# Mutating a minibinder against a Micromonosporaceae DUF3024 domain-containing protein

Target sequence: MADTLHRTTRVRVFDRAGPGTPTQKRRTRRPALADERAPEALIHLREALAPRPDTQVMDWMEWPVLWLELLGPDDARSTTPGLLHCGWLRWGSDGDLELRNPTAIVQWLTRWAPAATAAIAE

Starting binder: MKRVKIKYDLKNKEPVEVTNEGLSKGQYIGVNKKGDVFKKYKEDGKVVIEKVSADNLSLAEKVEKALKRFKFRIIKVEEKDGYLYIYYLIN

Structure prediction before any mutation:
């Protein structure tokens, strides 16, 4: 997780439906709610997604409210974690991790992905 | 997305009703690596996480496993008047 966040050079934010996979009927990906490359945004994102060091890994029976597609150099895809209710982050097959500061990701979205804030207001 | 509710008789350990009904917003069910079942929700703006009873673990795990093939999720578990109510989302 920490290494992937450190290598991230671009983040795209999607609603619950996610970035999508191209199909025979749809050749393009779904539009993002936000698309950030600013170094300040990426530094703050790494802090906002930091897990609690003592967190127990969970499998919460919910669908993410938002997806955060993380891209490395040359837009190489690494992973697309999902933001869950109550301050948790779905990190692929590693499971669900509790965020150290759940307020930080709300603040990050408000500043860098304002189109996504409606999804987290509930 | 479909919502599914199972009403389970705790005394007789059998399902009594399966319906596609709405689920209470704001409550979520999860399992850890040991198979313990937890519920999370917000109360007065604070996150609450509590462990669900051991009898409910067996049923929730079985239903989750069976329904994962249909991309469903358990959203809520309630215990009331001798019944266990399990709510699911199915894509």
């Amino acid at each position: 997780m920490a290494d992937t966040l450190h290598r991230t050079t671009r983040v795209r934010v999607f609603d619950r439906a996610g970035p999508g996979t191209p199909t025979q009927k749809r050749r393009t990906r779904r539009p993002a709610l936000a698309d950030e490359r600013a170094p300040e945004a990426l530094i703050h994102l790494r802090e906002a997604l930091a897990p609690r060091p003592d967190t127990q890994v969970m499998d919460w029976m919910e669908w993410p409210v938002l997806w955060l597609e993380l891209l490395g150099p040359d837009d190489a895809r690494s992973t697309t974690p999902g933001l869950l209710h109550c301050g948790w982050l779905r990190w692929g097959s590693d499971g669900d991790l509790e965020l150290r500061n759940p307020t930080a990701i709300v603040q990050w979205l408000t500043r860098w992905a304002p189109a996504a804030t409606a999804a987290i207001a509930e | 997305m479909k919502r599914v509710k199972i009403k389970y008789d705790l005394k007789n350990k059998e399902p009594v009703e399966v319906t596609n009904e709405g689920l209470s917003k704001g409550q979520y069910i999860g399992v850890n690596k040991k198979g313990d079942v937890f519920k999370k929700y917000k109360e007065d703006g604070k996150v609450v996480i509590e462990k669900v009873s051991a009898d409910n673990l067996s049923l929730a795990e079985k239903v989750e496993k069976a329904l994962k093939r249909f991309k469903f999720r358990i959203i809520k578990v309630e215990e009331k008047d001798g019944y266990l109510y399990i709510y699911y989302l199915i894509n």

All structures and binding changes described here are computed, not measured in the lab.

## Gly30 to Ile, Asn32 to Asp, Lys40 to Tyr

How do these mutations affect binding compared with the parent sequence, the best binder so far?

Prediction: Very negatively. The variant has no reliable pose. In the parent, binder Gly30 lies against target residues 58–61, Asn32 hydrogen-bonds to target Gln56, and Lys40 forms a salt bridge with target Glu62. Tyr cannot supply that charge, and Ile may crowd the interface, but neither effect is isolated.

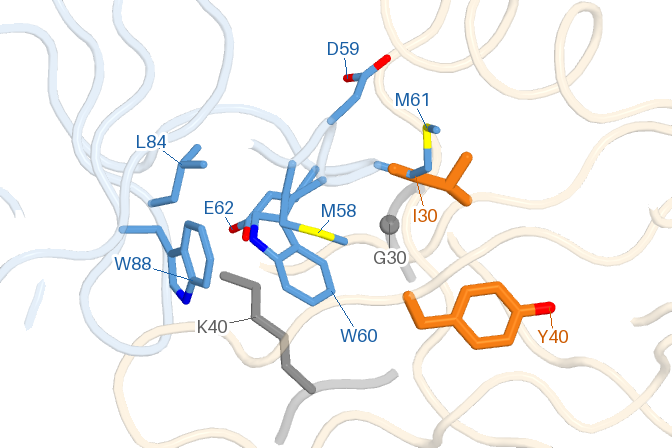
Lys40 to Tyr and Gly30 to Ile overlaid on the parent's pose, with old side chains gray, new ones orange, and target residues including Trp60, Glu62 and Trp88 blue. The close-ups each come from a single predicted structure, whose polar contacts are dashed; the text follows the consensus of the predictions, so the two can differ.

## Asn32 to Tyr, Ile74 to Ala, Asn91 to Asp

Would these mutations make the complex more or less stable?

Prediction: Much less stable. No convincing complex forms. Binder Asn32 normally touches target Gln56 and Met58, where Tyr may be too bulky. Ala74 also shortens a side chain that rests on target Met61, while Asn91 only grazes target Trp63.

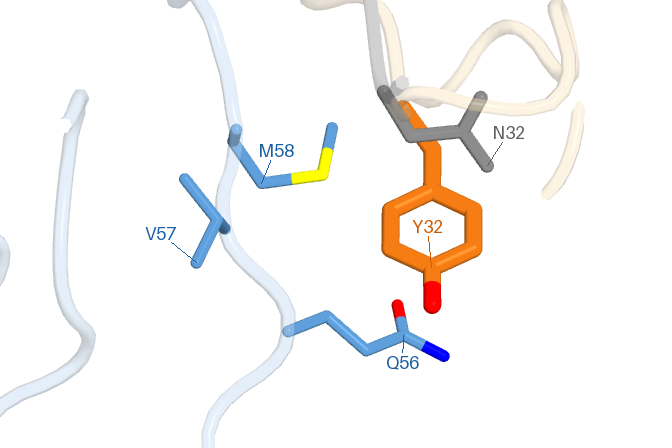
Asn32 to Tyr beside target Gln56, Val57 and Met58.

## Asn32 to Ile, Val47 to Phe

Is this variant a gain, a loss or neutral for binding?

Prediction: A large loss. Its placement is uncertain. Ile cannot make binder Asn32's side-chain hydrogen bond to target Gln56, and Phe may overfill the space where binder Val47 meets target Cys86.

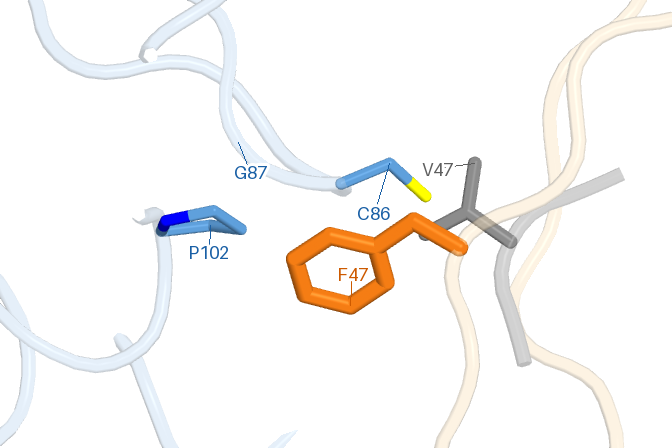
Val47 to Phe near target Cys86, Gly87 and Pro102.

## Phe38 to Met, Ile75 to Lys

Can these mutations be regarded as beneficial for engaging the target?

Prediction: No, they are inconsequential. The pose shifts, but binder Met38 covers target Met58 and Trp60 as Phe did, suggesting that a long, flexible hydrophobic chain can replace the ring. Binder position 75 makes no lasting contact either way.

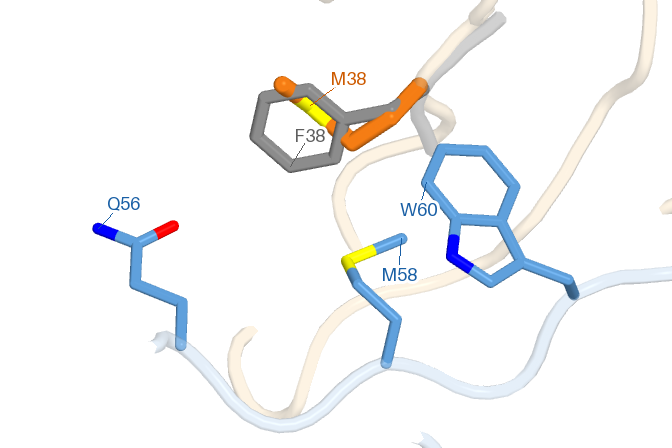
Phe38 to Met with target Gln56, Met58 and Trp60.

## Ile29 to Val, Tyr41 to Glu, Arg73 to Tyr

Is binding impaired by these mutations?

Prediction: No, it is preserved. Binder Val29 keeps the backbone hydrogen bond to target Met61 and also nestles against it. Binder position 41 still only brushes target Cys86. Tyr73 gives up Arg's contact with target Trp63, which therefore seems dispensable.

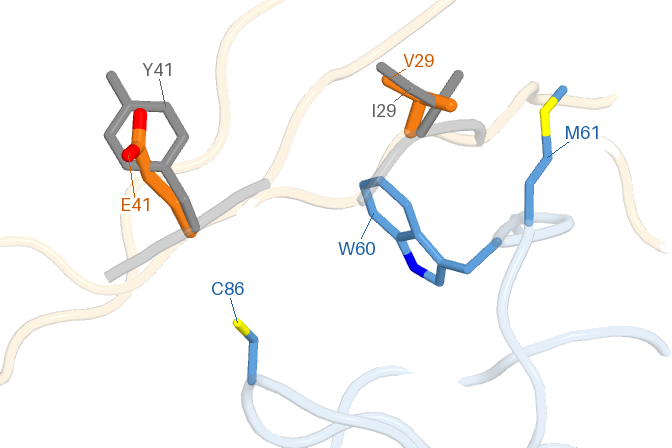
Ile29 to Val and Tyr41 to Glu with target Trp60, Met61 and Cys86.

## Ile29 to Met, Val31 to Leu

Would you call this variant a stronger or weaker binder?

Prediction: Neither; it is comparable. Binder positions 29 and 31, in strand 3, keep their backbone hydrogen bonds to target Met61 and Asp59, respectively. Such strand pairing uses main-chain atoms, which may explain the tolerance. Leu31 adds contact with target Met61 without evident benefit.

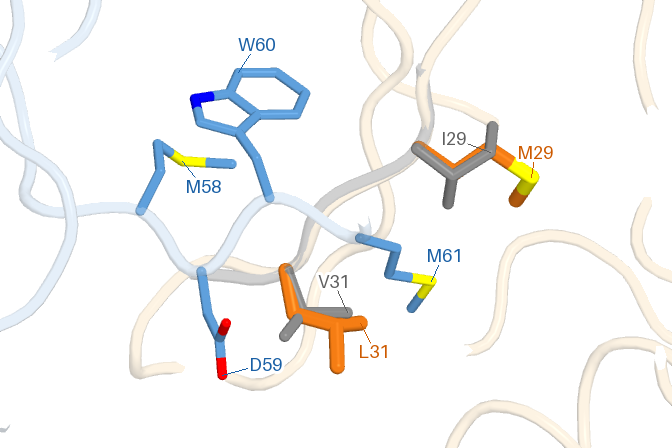
Val31 to Leu and Ile29 to Met along target Met58 through Met61.

## Lys13 to Arg, Glu14 to Arg, Lys40 to Arg

How is binding affected by these mutations?

Prediction: Very positively. This variant becomes the parent sequence. Binder positions 13 and 14, in strand 2, previously had no steady contacts. Now Arg13 forms a salt bridge with target Asp59. Arg14 pairs with target Asp59 and Asp96, hydrogen-bonds to the Gly92 backbone, and lies against Gly95 and, despite their like charges, Arg90.

Binder Arg40 keeps Lys's contacts with target Trp60, Cys86, Trp88, Glu62 and the His85 backbone. The pose shifts, bringing binder Tyr8 onto target Met61. Matching the acidic patch with positive charge plausibly drives the gain, although no mutation is tested alone.

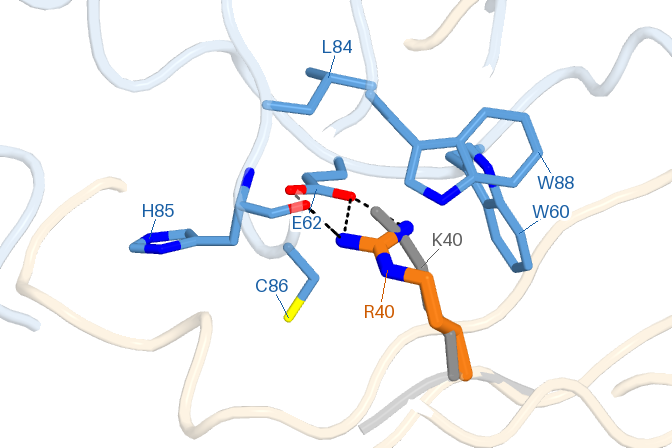
Lys40 to Arg among target Trp60, Glu62, His85, Cys86 and Trp88.

## Tyr8 to Phe, Lys39 to Ile

Would the complex be more or less stable with these mutations?

Prediction: More stable. This variant becomes the parent sequence. Binder Phe8 rests on target Met61 as Tyr did, and dropping the hydroxyl may suit that nonpolar neighbor. Binder Ile39, like Lys, only skims target Trp60, though its branched side chain may favor the strand. A few contacts elsewhere disappear, so contacts alone do not explain the gain.

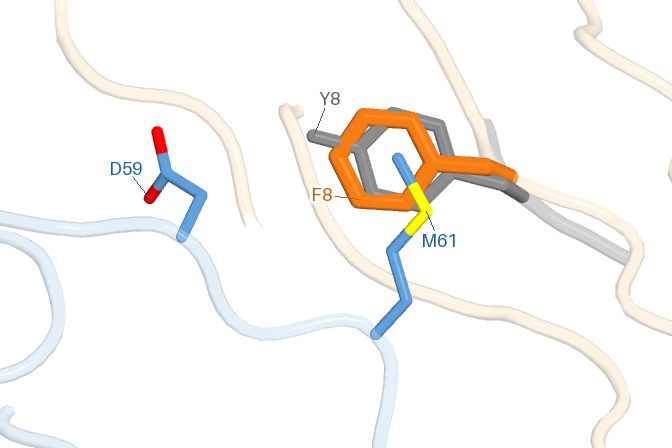
Tyr8 to Phe beside target Asp59 and Met61.

## Arg14 to Lys, Asn32 to Arg, Arg40 to His

Should this variant be labelled gain, loss or neutral for binding?

Prediction: A large loss. No dependable pose emerges. Binder Lys14 keeps the charge but offers fewer hydrogen bonds to target Asp59, Asp96 and Gly92. His40, shorter and mostly neutral, is a poor salt-bridge partner for target Glu62. Binder Asn32 is also replaced beside target Gln56, so the cause remains unresolved.

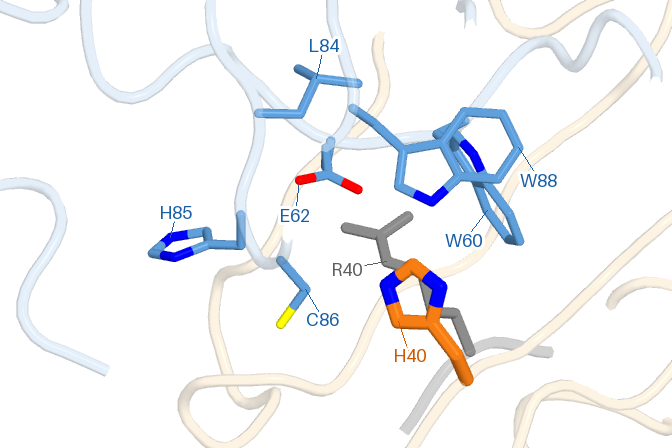
Arg40 to His overlaid on the parent's pose, near target Trp60, Glu62 and Trp88.

## Ile29 to Leu, Phe38 to Leu

Are these mutations beneficial for engaging the target?

Prediction: No, they are highly detrimental. The binder finds no clear position. In the parent, Ile29 pairs with target Met61, and Phe38 covers target Gln56, Met58 and Trp60. Since Val29, Met29 and Met38 were tolerated earlier, Leu's shape may be the problem at either site.

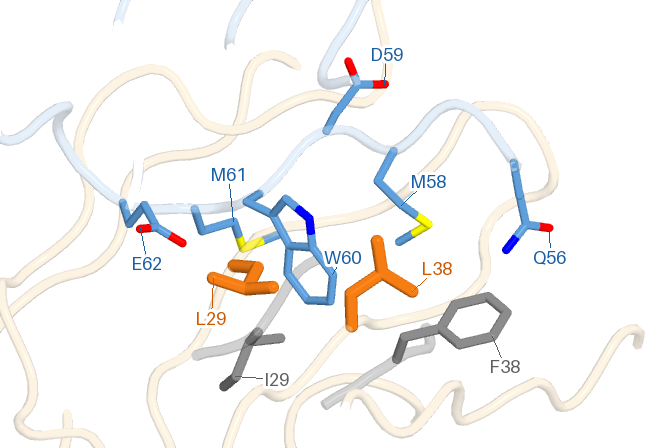
Phe38 to Leu and Ile29 to Leu overlaid on the parent's pose, near target Met58, Trp60 and Met61.

## Val31 to Leu, Lys42 to Ile, Arg69 to Gln

Do these mutations impair binding?

Prediction: No, it is preserved. Binder Leu31 retains the backbone bond to target Asp59 and reaches Met61. Binder Ile42 touches target Cys86 as Lys did, so that contact apparently needs no charge. Position 69, in the binder's helix, stays clear of the target.

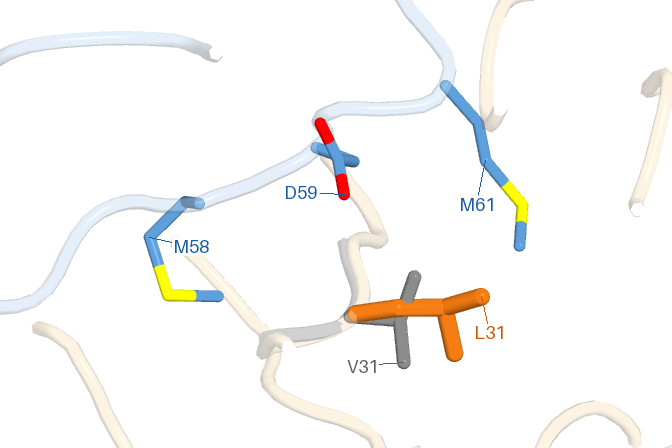
Val31 to Leu with target Met58, Asp59 and Met61.

## Phe38 to Leu, Ile39 to Val, Leu84 to Phe

Would the result be a stronger or weaker binder?

Prediction: Much weaker. Binder Leu38 still meets target Met58 and Trp60 but not Gln56. Val39 still grazes target Trp60, while binder Phe84 loses a faint contact with target Met61. Elsewhere, binder Arg14 loses its salt bridge to target Asp59 and its packing against Arg90 and Gly95, which may be the greater cost. Both Leu38 variants fare badly, but neither isolates it.

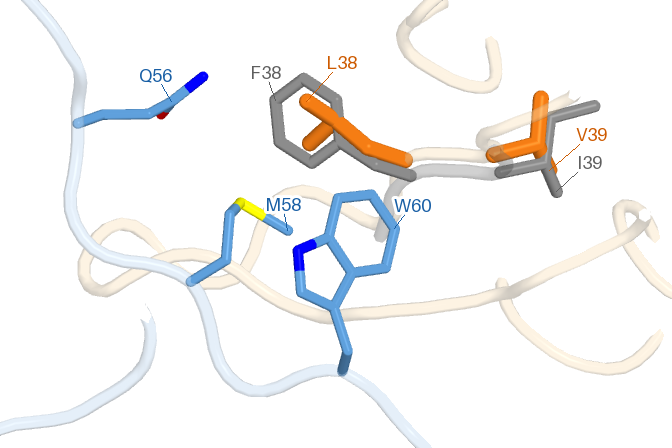
Phe38 to Leu and Ile39 to Val with target Gln56, Met58 and Trp60.

## Glu21 to Pro, Val31 to Leu

How do these mutations affect binding?

Prediction: They don't, really. Binder Pro21, in a loop, gains a contact with target Arg16 that Glu lacked. Leu31 again keeps its backbone bond to target Asp59 and touches Met61. Extra contacts evidently need not help.

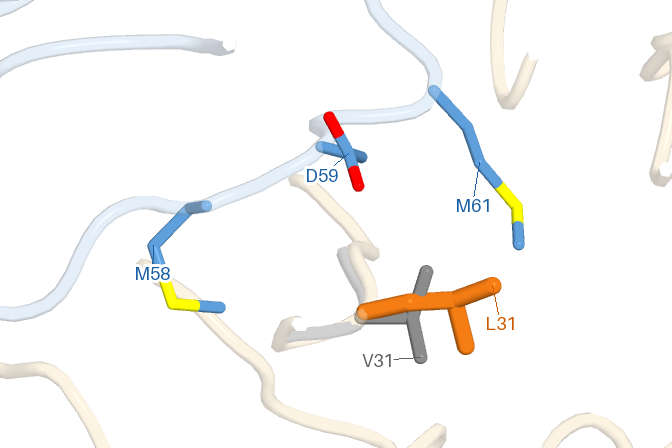
Val31 to Leu next to target Met58, Asp59 and Met61.

## Phe8 to Tyr, Pro15 to Lys, Val63 to Ala

Would these mutations leave the complex more or less stable?

Prediction: Much less stable. All three binder positions lose contact with target Met61. Lys15 instead forms a salt bridge with target Asp59 and hydrogen-bonds to the Trp60 backbone, close to the like-charged Arg90. Binder Arg13 and Arg14 both lose their Asp59 bridges, suggesting that Lys15 displaces them. Tyr8 worked in an earlier parent, so it is unlikely to explain the whole drop.

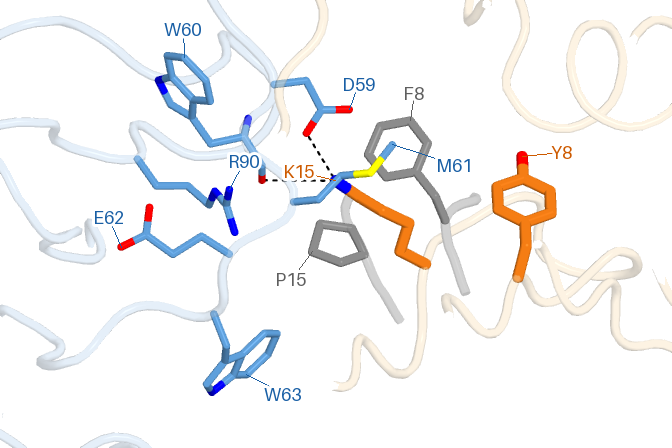
Pro15 to Lys and Phe8 to Tyr near target Asp59, Trp60, Met61 and Arg90.

## Ile29 to Met, Ile86 to Met

Is this variant a gain, a loss or neutral for binding?

Prediction: Neutral. Both new binder methionines lie against target Met61 as the isoleucines did, and position 29 keeps its backbone bond. Flexible hydrophobic chains seem adequate here.

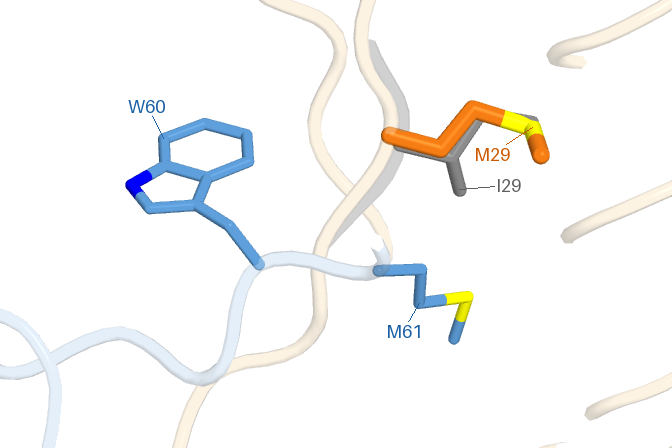
Ile29 to Met with target Trp60 and Met61.

## Ile39 to Thr, Leu84 to Val

Can these mutations be considered beneficial for engaging the target?

Prediction: No, they are detrimental. Binder Thr39 skims target Trp60 as Ile did, while the shorter binder Val84 and the unchanged Pro15 lose contact with target Met61. Thinner hydrophobic cover may be responsible, but these small contact changes do not settle it.

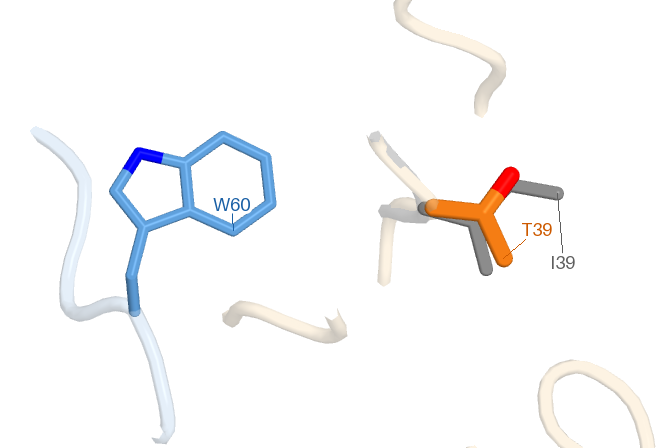
Ile39 to Thr beside target Trp60.

## Gly30 to Leu, Ile86 to Trp

Is binding impaired by these mutations?

Prediction: Yes, severely. No credible pose remains. Binder Gly30 sits between the two residues that pair with the target strand, where a side chain may not fit. Trp86 is also much larger than the Ile touching target Met61. Either could disrupt the interface.

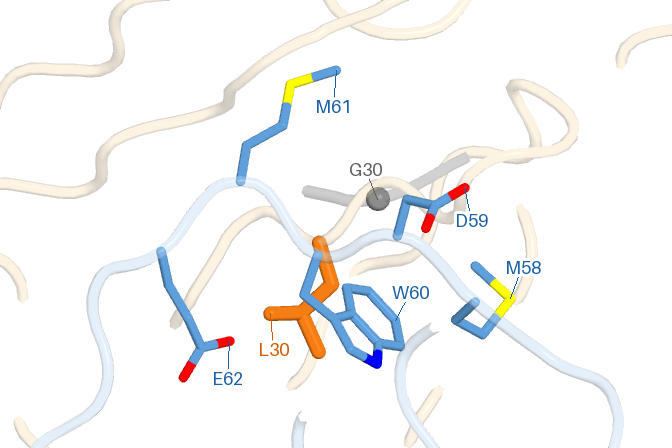
Gly30 to Leu overlaid on the parent's pose, along target Met58 through Glu62.

## The best design and what this target wants

The best design carries Tyr8 to Phe, Lys13 to Arg, Glu14 to Arg, Lys39 to Ile and Lys40 to Arg. It is predicted to bind far better than the starting binder, with a confidently modelled interface.

Final binder: MKRVKIKFDLKNRRPVEVTNEGLSKGQYIGVNKKGDVFIRYKEDGKVVIEKVSADNLSLAEKVEKALKRFKFRIIKVEEKDGYLYIYYLIN

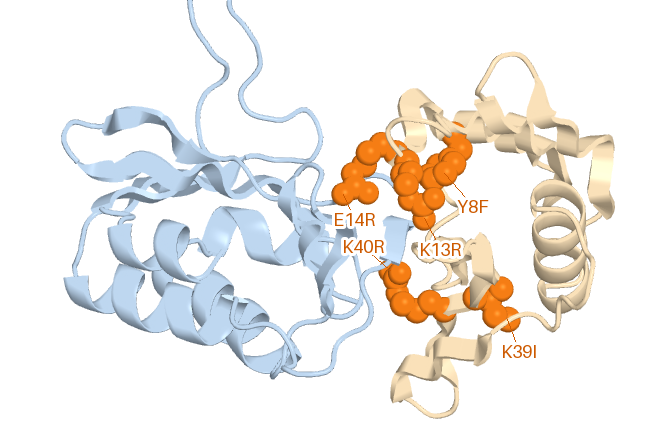
The final complex, with the target pale blue, the binder pale orange, and side chains that differ from the start as orange spheres.

The predictions favor backbone pairing of binder positions 29 and 31 with target Met61 and Asp59, alongside Gly30 and Asn32. They favor arginines at binder positions 13 and 14 for the target's Asp59 and Asp96 patch, and a long, positive side chain at 40 that lies across target Trp60 and Trp88 and reaches Glu62.

Hydrophobic residues complete the modelled interface. Binder Ile6, Phe8, Pro15, Ile29 and Ile86 surround target Met61, Phe38 covers target Met58 and Trp60, and Val47 and Ile49 meet target Cys86 and the two tryptophans, respectively. The favored design also has Ile39 and Leu84 at the fringe.

The predictions argue against replacing binder Gly30 or Asn32, removing the charge at 40, placing Leu at 38 or Lys at 15, and adding large rings at 47 or 86. Each warning comes from combined mutations, so the individual blame remains uncertain.